A protein surface that mixes charged side chains, small polar groups and scattered hydrophobic patches poses an awkward problem: a binder must bury the greasy parts while compensating every polar group it strips of water. Here that surface belongs to large ribosomal subunit protein uL1 of Streptococcus pneumoniae, and the binder is a nanobody. All structures and binding effects come from computed models of the complex, not from measurements.

The target: MAKKSKQLRAALEKIDSTKAYSVEEAVALAKETNFAKFDATVEVAYNLNIDVKKADQQIRGAMVLPNGTGKTSRVLVFARGAKAEEAKAAGADFVGEDDLVAKINDGWLDFDVVIATPDMMALVGRLGRVLGPRNLMPNPKTGTVTMDVAKAVEESKGGKITYRADRAGNVQAIIGKVSFEAEKLVENFKAFNETIQKAKPATAKGTYVTNLTITTTQGVGIKVDVNSL

The starting nanobody: QVQLVESGGALVQPGGSLRLSCAASGFTSSSSATRWYRQAPGKEREWVAYINGIDGITSYEDSVKGRFTISRDDARNTVYLQMNSLKPEDTAVYYCAKFLGARGGLAEYSWGQGTQVTVSS

Predicted starting complex, target first:
């Protein structure tokens, strides 16, 4: 049986295990109990009471956090002609066609987001073995396969996150960094919560969110009262 | 219940390489963040590496930066820790952990049993 670290145990002593904290309290406590020597990622985890085997109860999507994630994304766009110029003007870090495919197949992965116009997907599909496992494959459902490349680039640089319910109905998302002011983390959390609540399937019965936690990279978890959001 | 099994630990010479695996079964998914920890004899368990389950953001403890790489294979429900340029100081039992959400306001992790890595000549 693995034991928790001394730092984690000390952080947990500050947390009342019988309490679900308000969003403001939970964010403040996550920042107070952080013991990482680096700017840790702040994450939230939802347990959703949904039947993931039913197509109408699957949850997957993307949104832009009002205060960003704290990471500057490097955006690669597969596009040609006028759409390539549109992507460059919007601030894409890499824009191309077969040239980028060759670089990626040769092991170059110095990008965080891949956007493609639909006409480029025959080319991009050849990268499925490289991009798929890394969750970098463009997808219409997340807005990364689109004719509006300028919008996609701007959103990706503005702190777009993706989310997906797993087989147990769990959804996790980044809401920022520990260095963010608490108010900015709370705003991000509330915005993400609104998105998750709006995604509730019409056919889902009972209590939708059965558990909600906030944590940091080194793993101090704090239960959050979903009604405080 | 989530069950985690670490594997790949071995005896290696200084400067050598190993790849550890953390295979998950049960009600976990690729969206769950995974963390590696290690515990050397007589020392406290320390965090080593982290990978986010959705966008793959990684972070590392300072002493392993540049030498260790965490990655994931969603199809196999497995997370890897590639360890290069191994040093005697890396000798430890290595554990993976996944965050399962809080019960009673605290995070609960599913832990594996660990895999022994020994770096010595």
């Amino acid at each position: 049986m693995a034991k928790k670290s001394k730092q984690l145990r000390a952080a947990l002593e500050k947390i009342d295990s019988t309490k679900a904290y308000s969003v403001e309290e939970a964010v403040a406590l996550a920042k107070e109990t952080n013991f990482a020597k680096f700017d840790a990622t702040v994450e939230v985890a939802y347990n959703l009471n949904i039947d993931v085997k039913k197509a109408d109860q699957q949850i997957r999507g993307a949104m832009v956090l009002p205060n960003g994630t704290g990471k500057t994304s490097r955006v690669l766009v597969f596009a040609r002609g006028a759409k390539a110029e549109e992507a460059k003007a919007a601030g894409a870090d890499f824009v191309g066609e077969d040239d980028l495919v060759a670089k990626i197949n040769d092991g170059w992965l110095d990008f965080d987001v891949v956007i493609a116009t639909p006409d480029m997907m025959a080319l991009v599909g050849r990268l499925g073995r490289v991009l798929g496992p890394r969750n970098l494959m463009p997808n219409p459902k997340t807005g990364t396969v689109t004719m509006d490349v300028a919008k996609a680039v701007e959103e990706s640089k503005g702190g777009k996150i993706t989310y997906r319910a797993d087989r147990a109905g769990n959804v996790q998302a980044i809401i920022g960094k520990v260095s963010f002011e608490a108010e900015k983390l709370v705003e991000n959390f509330k915005a993400f919560n609104e998105t998750i609540q709006k995604a509730k399937p019409a056919t889902a019965k009972g209590t939708y969110v059965t558990n909600l936690t906030i944590t940091t990279t080194q793993g101090v978890g704090i239960k959050v009262d979903v009604n405080s959001l | 219940q989530v069950q985690l099994v670490e594997s790949g630990g071995a005896l290696v010479q200084p400067g050598g390489s190993l790849r550890l695996s953390c295979a998950a079964s049960g009600f976990t998914s690729s969206s769950s963040a995974t963390r590696w920890y290690r515990q050397a004899p007589g020392k406290e368990r320390e965090w080593v590496a982290y990978i986010n389950g959705i966008d793959g953001i990684t972070s590392y403890e300072d002493s392993v930066k540049g030498r260790f790489t965490i990655s994931r294979d969603d199809a196999r429900n497995t997370v890897y820790l590639q360890m290069n340029s191994l040093k005697p100081e890396d000798t430890a039992v290595y554990y993976c952990a996944k965050f399962l959400g809080a019960r009673g306001g605290l995070a609960e992790y599913s832990w594996g049993q660990g895999t022994q890595v020994t770096v010595s000549s």

Residues are numbered sequentially along each chain, not by an antibody scheme. Each step mutates the working design, the best nanobody so far, in its binding loops CDR1, CDR2 and CDR3.

Step 1. What does F99→H/A102→Q/L106→I do? It makes CDR3 more polar in a nanobody that starts without a reliably modelled position on the target.

Prediction: It is expected to diminish binding. Placement stays uncertain, so no contacts explain why.

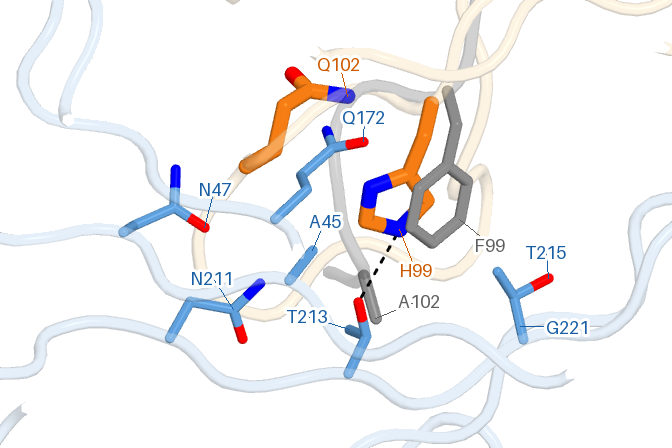
F99→H and A102→Q near target N47, T213 and T215, with old side chains gray, new ones orange and target residues blue. In every panel, a dashed line is a polar contact in that particular model; the text goes by what most predictions agree on, which may be fewer bonds.

Step 2. What about Y50→H/D55→Q in CDR2, with G105→S in CDR3? These shrink a ring, remove a charge and restrict a flexible backbone.

Prediction: Computed affinity is lower, again without a trustworthy complex to interpret.

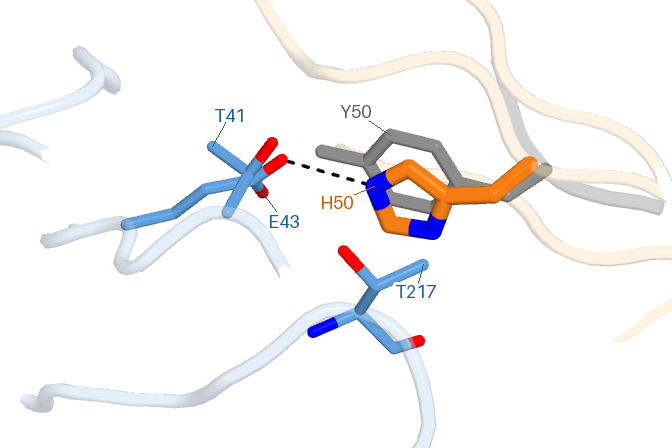
Y50→H beside target T41, E43 and T217.

Step 3. How does R35→H/S59→F/A102→P fare? CDR1 gives up an arginine, CDR2 takes an aromatic ring and CDR3 a rigid proline.

Prediction: The trio is predicted to diminish binding, and the docking remains unresolved.

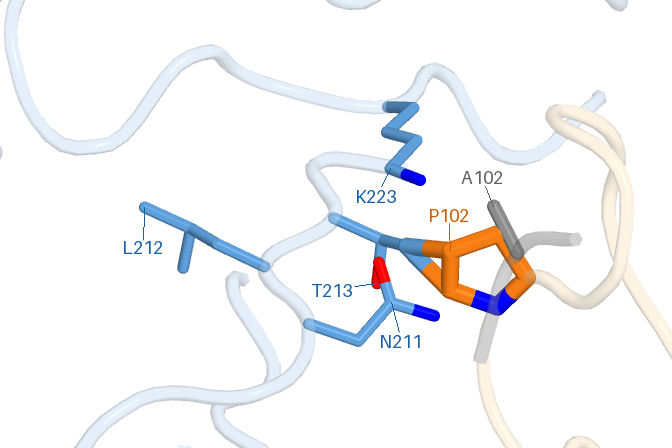
A102→P near target N211, T213 and K223.

Step 4. What follows from I57→F/G104→S/L106→R, which puts a ring in CDR2 and a hydroxyl and positive charge in CDR3?

Prediction: Modelled affinity is about the same, with no settled pose. The starting sequence stays.

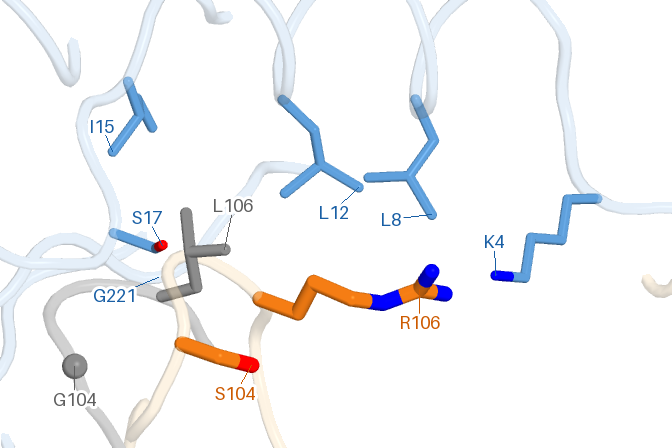
G104→S and L106→R near target L12, I15 and S17.

Step 5. What if S31→I swaps a small polar CDR1 side chain for a branched hydrocarbon?

Prediction: The mutation is predicted to boost binding, and a credible pose emerges. I31 rests against target Y163 and R164, suggesting that extra nonpolar surface helps anchor the loop. It enters the working design.

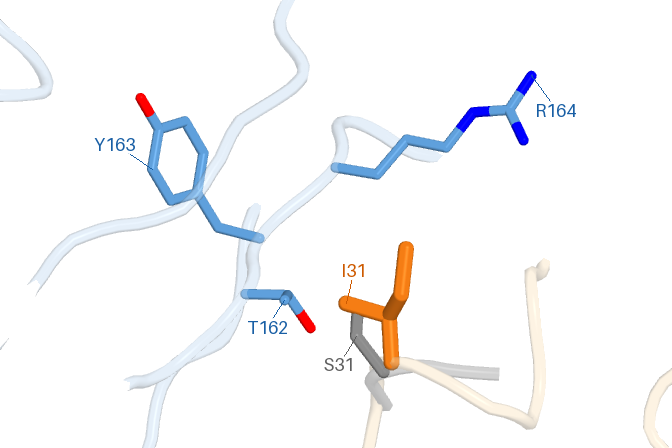
S31→I beside target T162, Y163 and R164, with the old binder laid onto the new pose.

Step 6. What does F27→N/I31→W/N52→V do? In CDR1, F27 touches target D166 and I31 meets target Y163 and R164; in CDR2, N52 lies against target I174.

Prediction: Computed affinity is far lower, and the pose becomes unreliable. Tryptophan may be too bulky here, but either of the other mutations could be responsible.

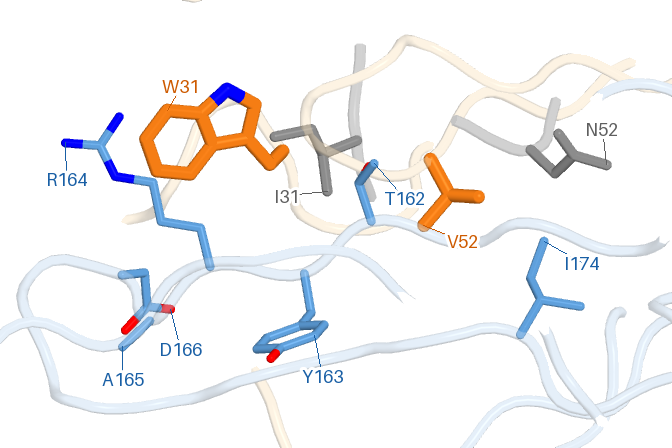
I31→W and N52→V near target Y163, R164 and I174.

Step 7. How does A102→V fare, enlarging a CDR3 alanine that sits against target T213?

Prediction: It is expected to diminish binding sharply, leaving no dependable pose. Valine branches right beside the backbone and may crowd the target strand.

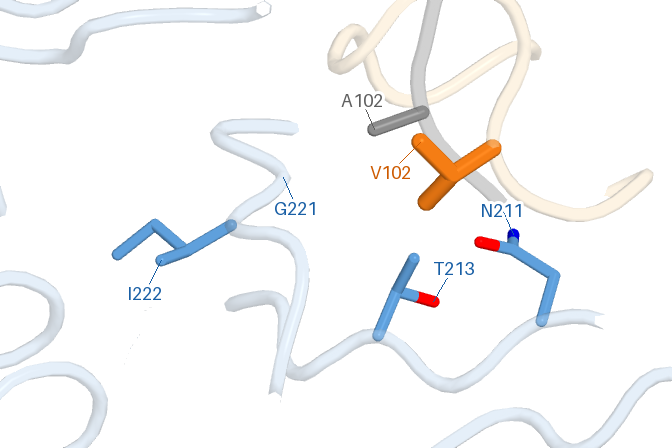
A102→V near target N211, T213 and G221.

Step 8. What if D55→K reverses a CDR2 charge? The backbone of D55 hydrogen-bonds to target K71.

Prediction: Modelled affinity is much lower, and placement turns uncertain. A plausible reason is that an acid suits the neighborhood of the target's lysine, whereas another lysine is repelled.

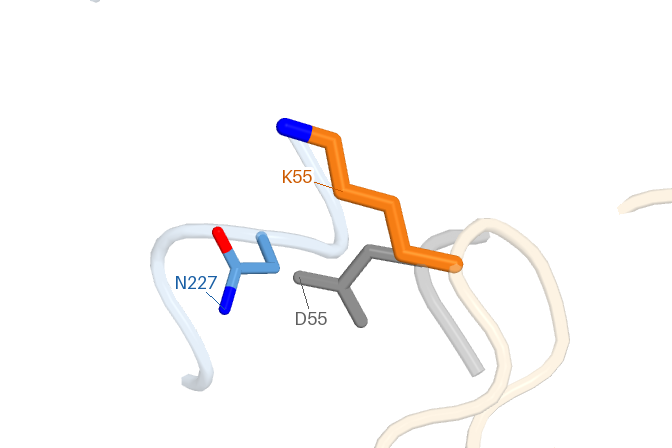
D55→K near target N227, with the old binder laid onto the new pose.

Step 9. And A33→N/D55→H/L106→E? Besides D55, this replaces CDR1's A33, which grazes target E43, and CDR3's L106, which brushes target L12 and G221.

Prediction: The set is predicted to diminish binding greatly, with no clear pose. Losing the acid at 55 may matter again, though it is not isolated here.

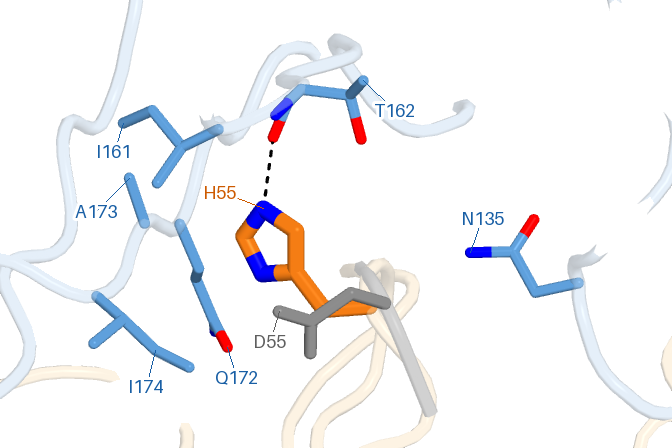
D55→H near target I161, Q172 and I174, with the old binder laid onto the new pose.

Step 10. What comes of I57→F/G104→A/L106→R? I57 leans on target K71, while G104 just reaches target S17 and L106 skims target L12 and G221.

Prediction: Computed affinity is lower, and the nanobody shifts. F57 now meets target K177, R106 meets target L12, and A104 still grazes target S17. New contacts form elsewhere, but the binder's F27 and F99 leave target D166 and T213, perhaps a poor trade.

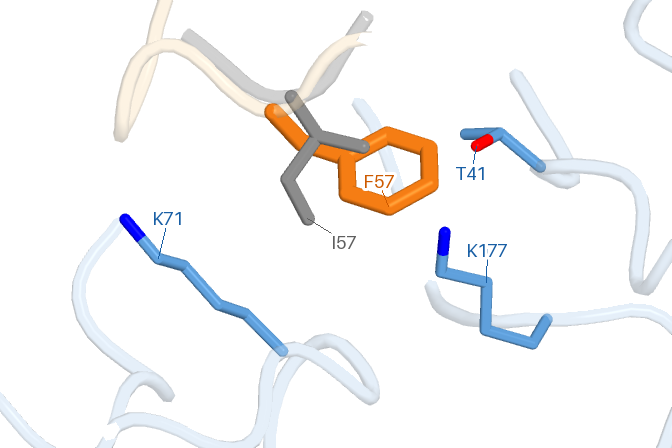
I57→F among target T41, K71 and K177.

Step 11. What does G104→A do alone, adding a methyl where CDR3 brushes target S17?

Prediction: Modelled affinity is essentially unchanged. A104 only grazes target L12 and S17. The binder's V2 gains contact with target D166, R167 and A168, while its F27, R45 and Y50 lose contacts, possibly cancelling out. Glycine stays.

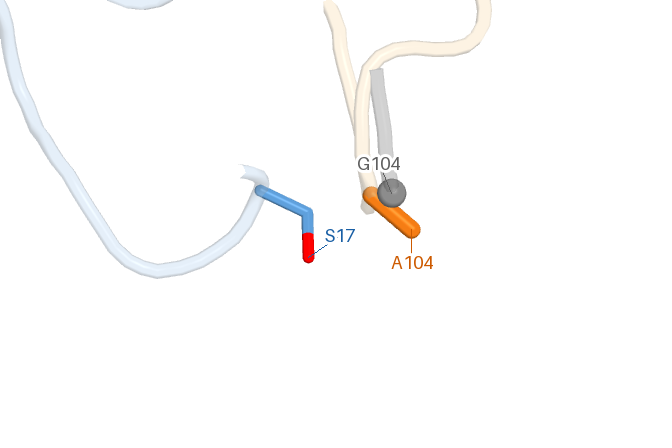
G104→A beside target S17.

Step 12. How about D55→R/I57→F/L106→G? Both CDR2 residues contact target K71, and L106 lightly touches target L12 and G221.

Prediction: Expected affinity is far lower, with no convincing pose. Arginine may be repelled by the target's lysine, but the three effects cannot be separated.

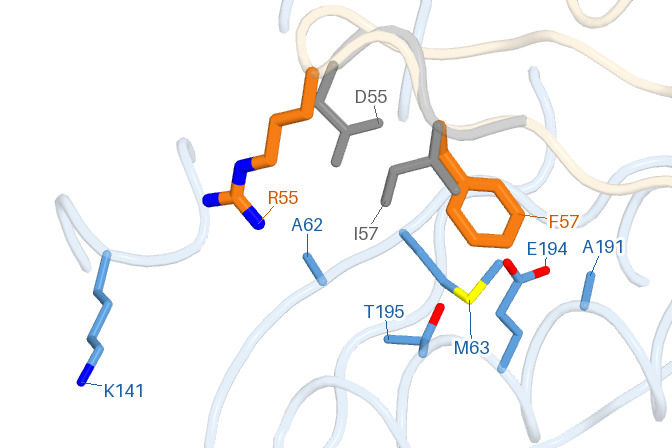
D55→R and I57→F near target M63, K141 and E194, with the old binder laid onto the new pose.

Step 13. What does I57→F do by itself, replacing the isoleucine against target K71?

Prediction: It is predicted to diminish binding steeply and unsettle the pose. The ring did less harm in step 10, so its effect seems to depend on the rest of the nanobody.

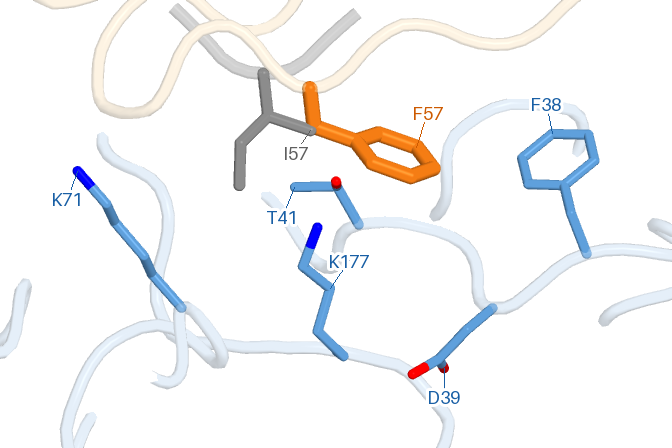
I57→F near target F38, K71 and K177.

Step 14. What happens with I31→T/D55→L/I57→F? This alters the residue against target Y163 and R164, along with both partners of target K71.

Prediction: Computed affinity is much lower, and the complex is poorly defined. Either CDR2 mutation could account for that, leaving threonine's effect unknown.

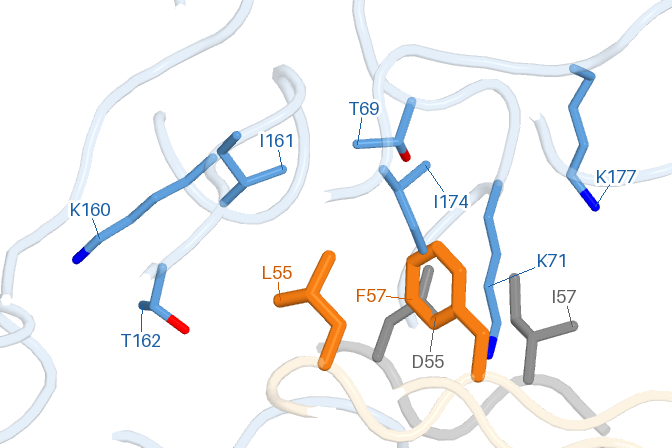
D55→L and I57→F near target K71, I174 and K177.

Step 15. And I31→T/I57→F/L106→V? I31 and I57 contact the target as before, while L106 skims its L12 and G221.

Prediction: This combination is expected to boost binding, and all three mutations join the working design. T31 nestles against target T162 and Y163, V106 settles onto target L12, and F57 only brushes target D39, T41 and K177. Threonine keeps isoleucine's branched shape, and valine may fit more snugly than leucine. No single mutation can be credited, and the contacts do not explain why F57 is now tolerated.

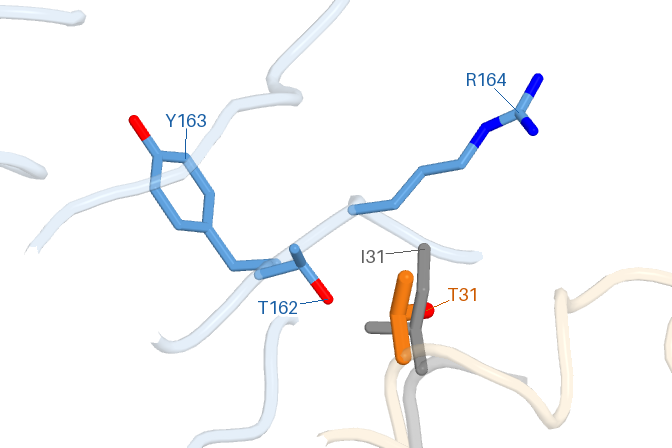
I31→T beside target T162, Y163 and R164.

Step 16. What does D55→L do alone? D55 now both lies against target K71 and hydrogen-bonds to it through the backbone.

Prediction: Modelled affinity is far lower, and the pose is no longer reliable. Leucine is similar in shape but neutral and greasy, which suggests that aspartate's charge or polarity matters, consistent with every other replacement here.

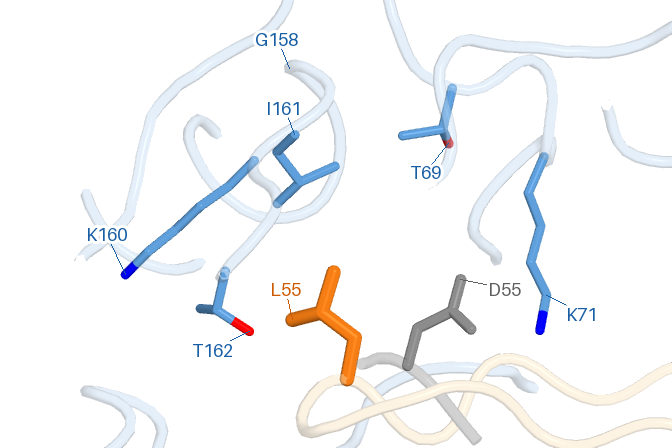
D55→L near target K71, K160 and I161.

Step 17. What if I54→W/A102→Y/A107→L enlarges three side chains? In CDR2, I54 touches target I161 and I174. In CDR3, A102 contacts target T213 and G221, its backbone hydrogen-bonding to the former, and A107 grazes target T215, G219 and G221.

Prediction: Computed affinity is far higher, and all three are kept. W54 covers target Q172, A173 and I174 and hydrogen-bonds to the backbone of target T162. Y102 lies against target T213 and K223, its backbone bonding to target N211 and T213. L107 presses on target G221. Elsewhere, the binder's R35 bonds to the backbone of target T216 and its E44 forms a salt bridge with target R9, although its N52 and K98 lose contacts.

The larger side chains probably fill unused space, though their shares are unknown. Unlike valine at 102, tyrosine carries its bulk farther from the backbone, which may avoid crowding.

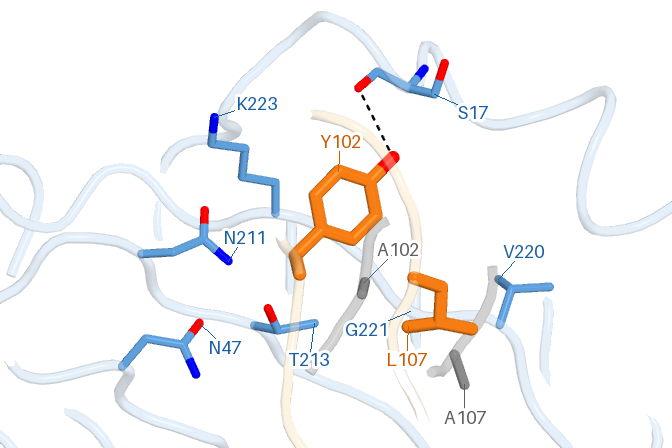
A102→Y and A107→L near target N211, T213, G221 and K223.

The best design overall carries S31→T/I54→W/I57→F/A102→Y/L106→V/A107→L, and its predicted affinity is far higher than the starting nanobody's.

Its sequence: QVQLVESGGALVQPGGSLRLSCAASGFTSSTSATRWYRQAPGKEREWVAYINGWDGFTSYEDSVKGRFTISRDDARNTVYLQMNSLKPEDTAVYYCAKFLGYRGGVLEYSWGQGTQVTVSS

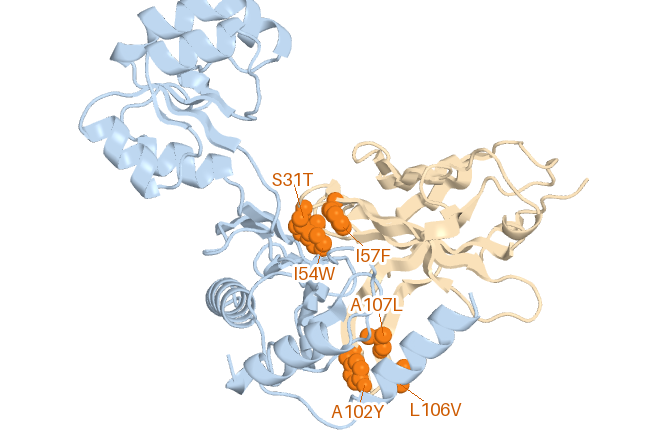
The final complex, with the target pale blue, the binder pale orange and side chains that differ from the start as orange spheres.

For this target, the predictions favor a compact branched residue at binder position 31, isoleucine or threonine, against target Y163, and aspartate at 55 beside target K71. As a group, they favor tryptophan at 54 over target Q172 to I174, tyrosine at 102 with its backbone bonded to the target's N211 and T213, and leucine at 107 against target G221.

Unchanged residues carry much of the modelled interface too. The binder's aromatic W47, Y50 and F99 cover target F38 and a threonine-rich patch of strands and loop. Its charged R35, E44, E61 and D62 pair with target E43, R9, K4 and K37, respectively.

The predictions argue against removing the acid at 55 or placing valine at 102, and less certainly against tryptophan at 31. Alanine at 104 offers nothing evident. Phenylalanine at 57 calls for caution: it touches target F38 in the final model, yet introduced alone it is predicted to diminish binding sharply.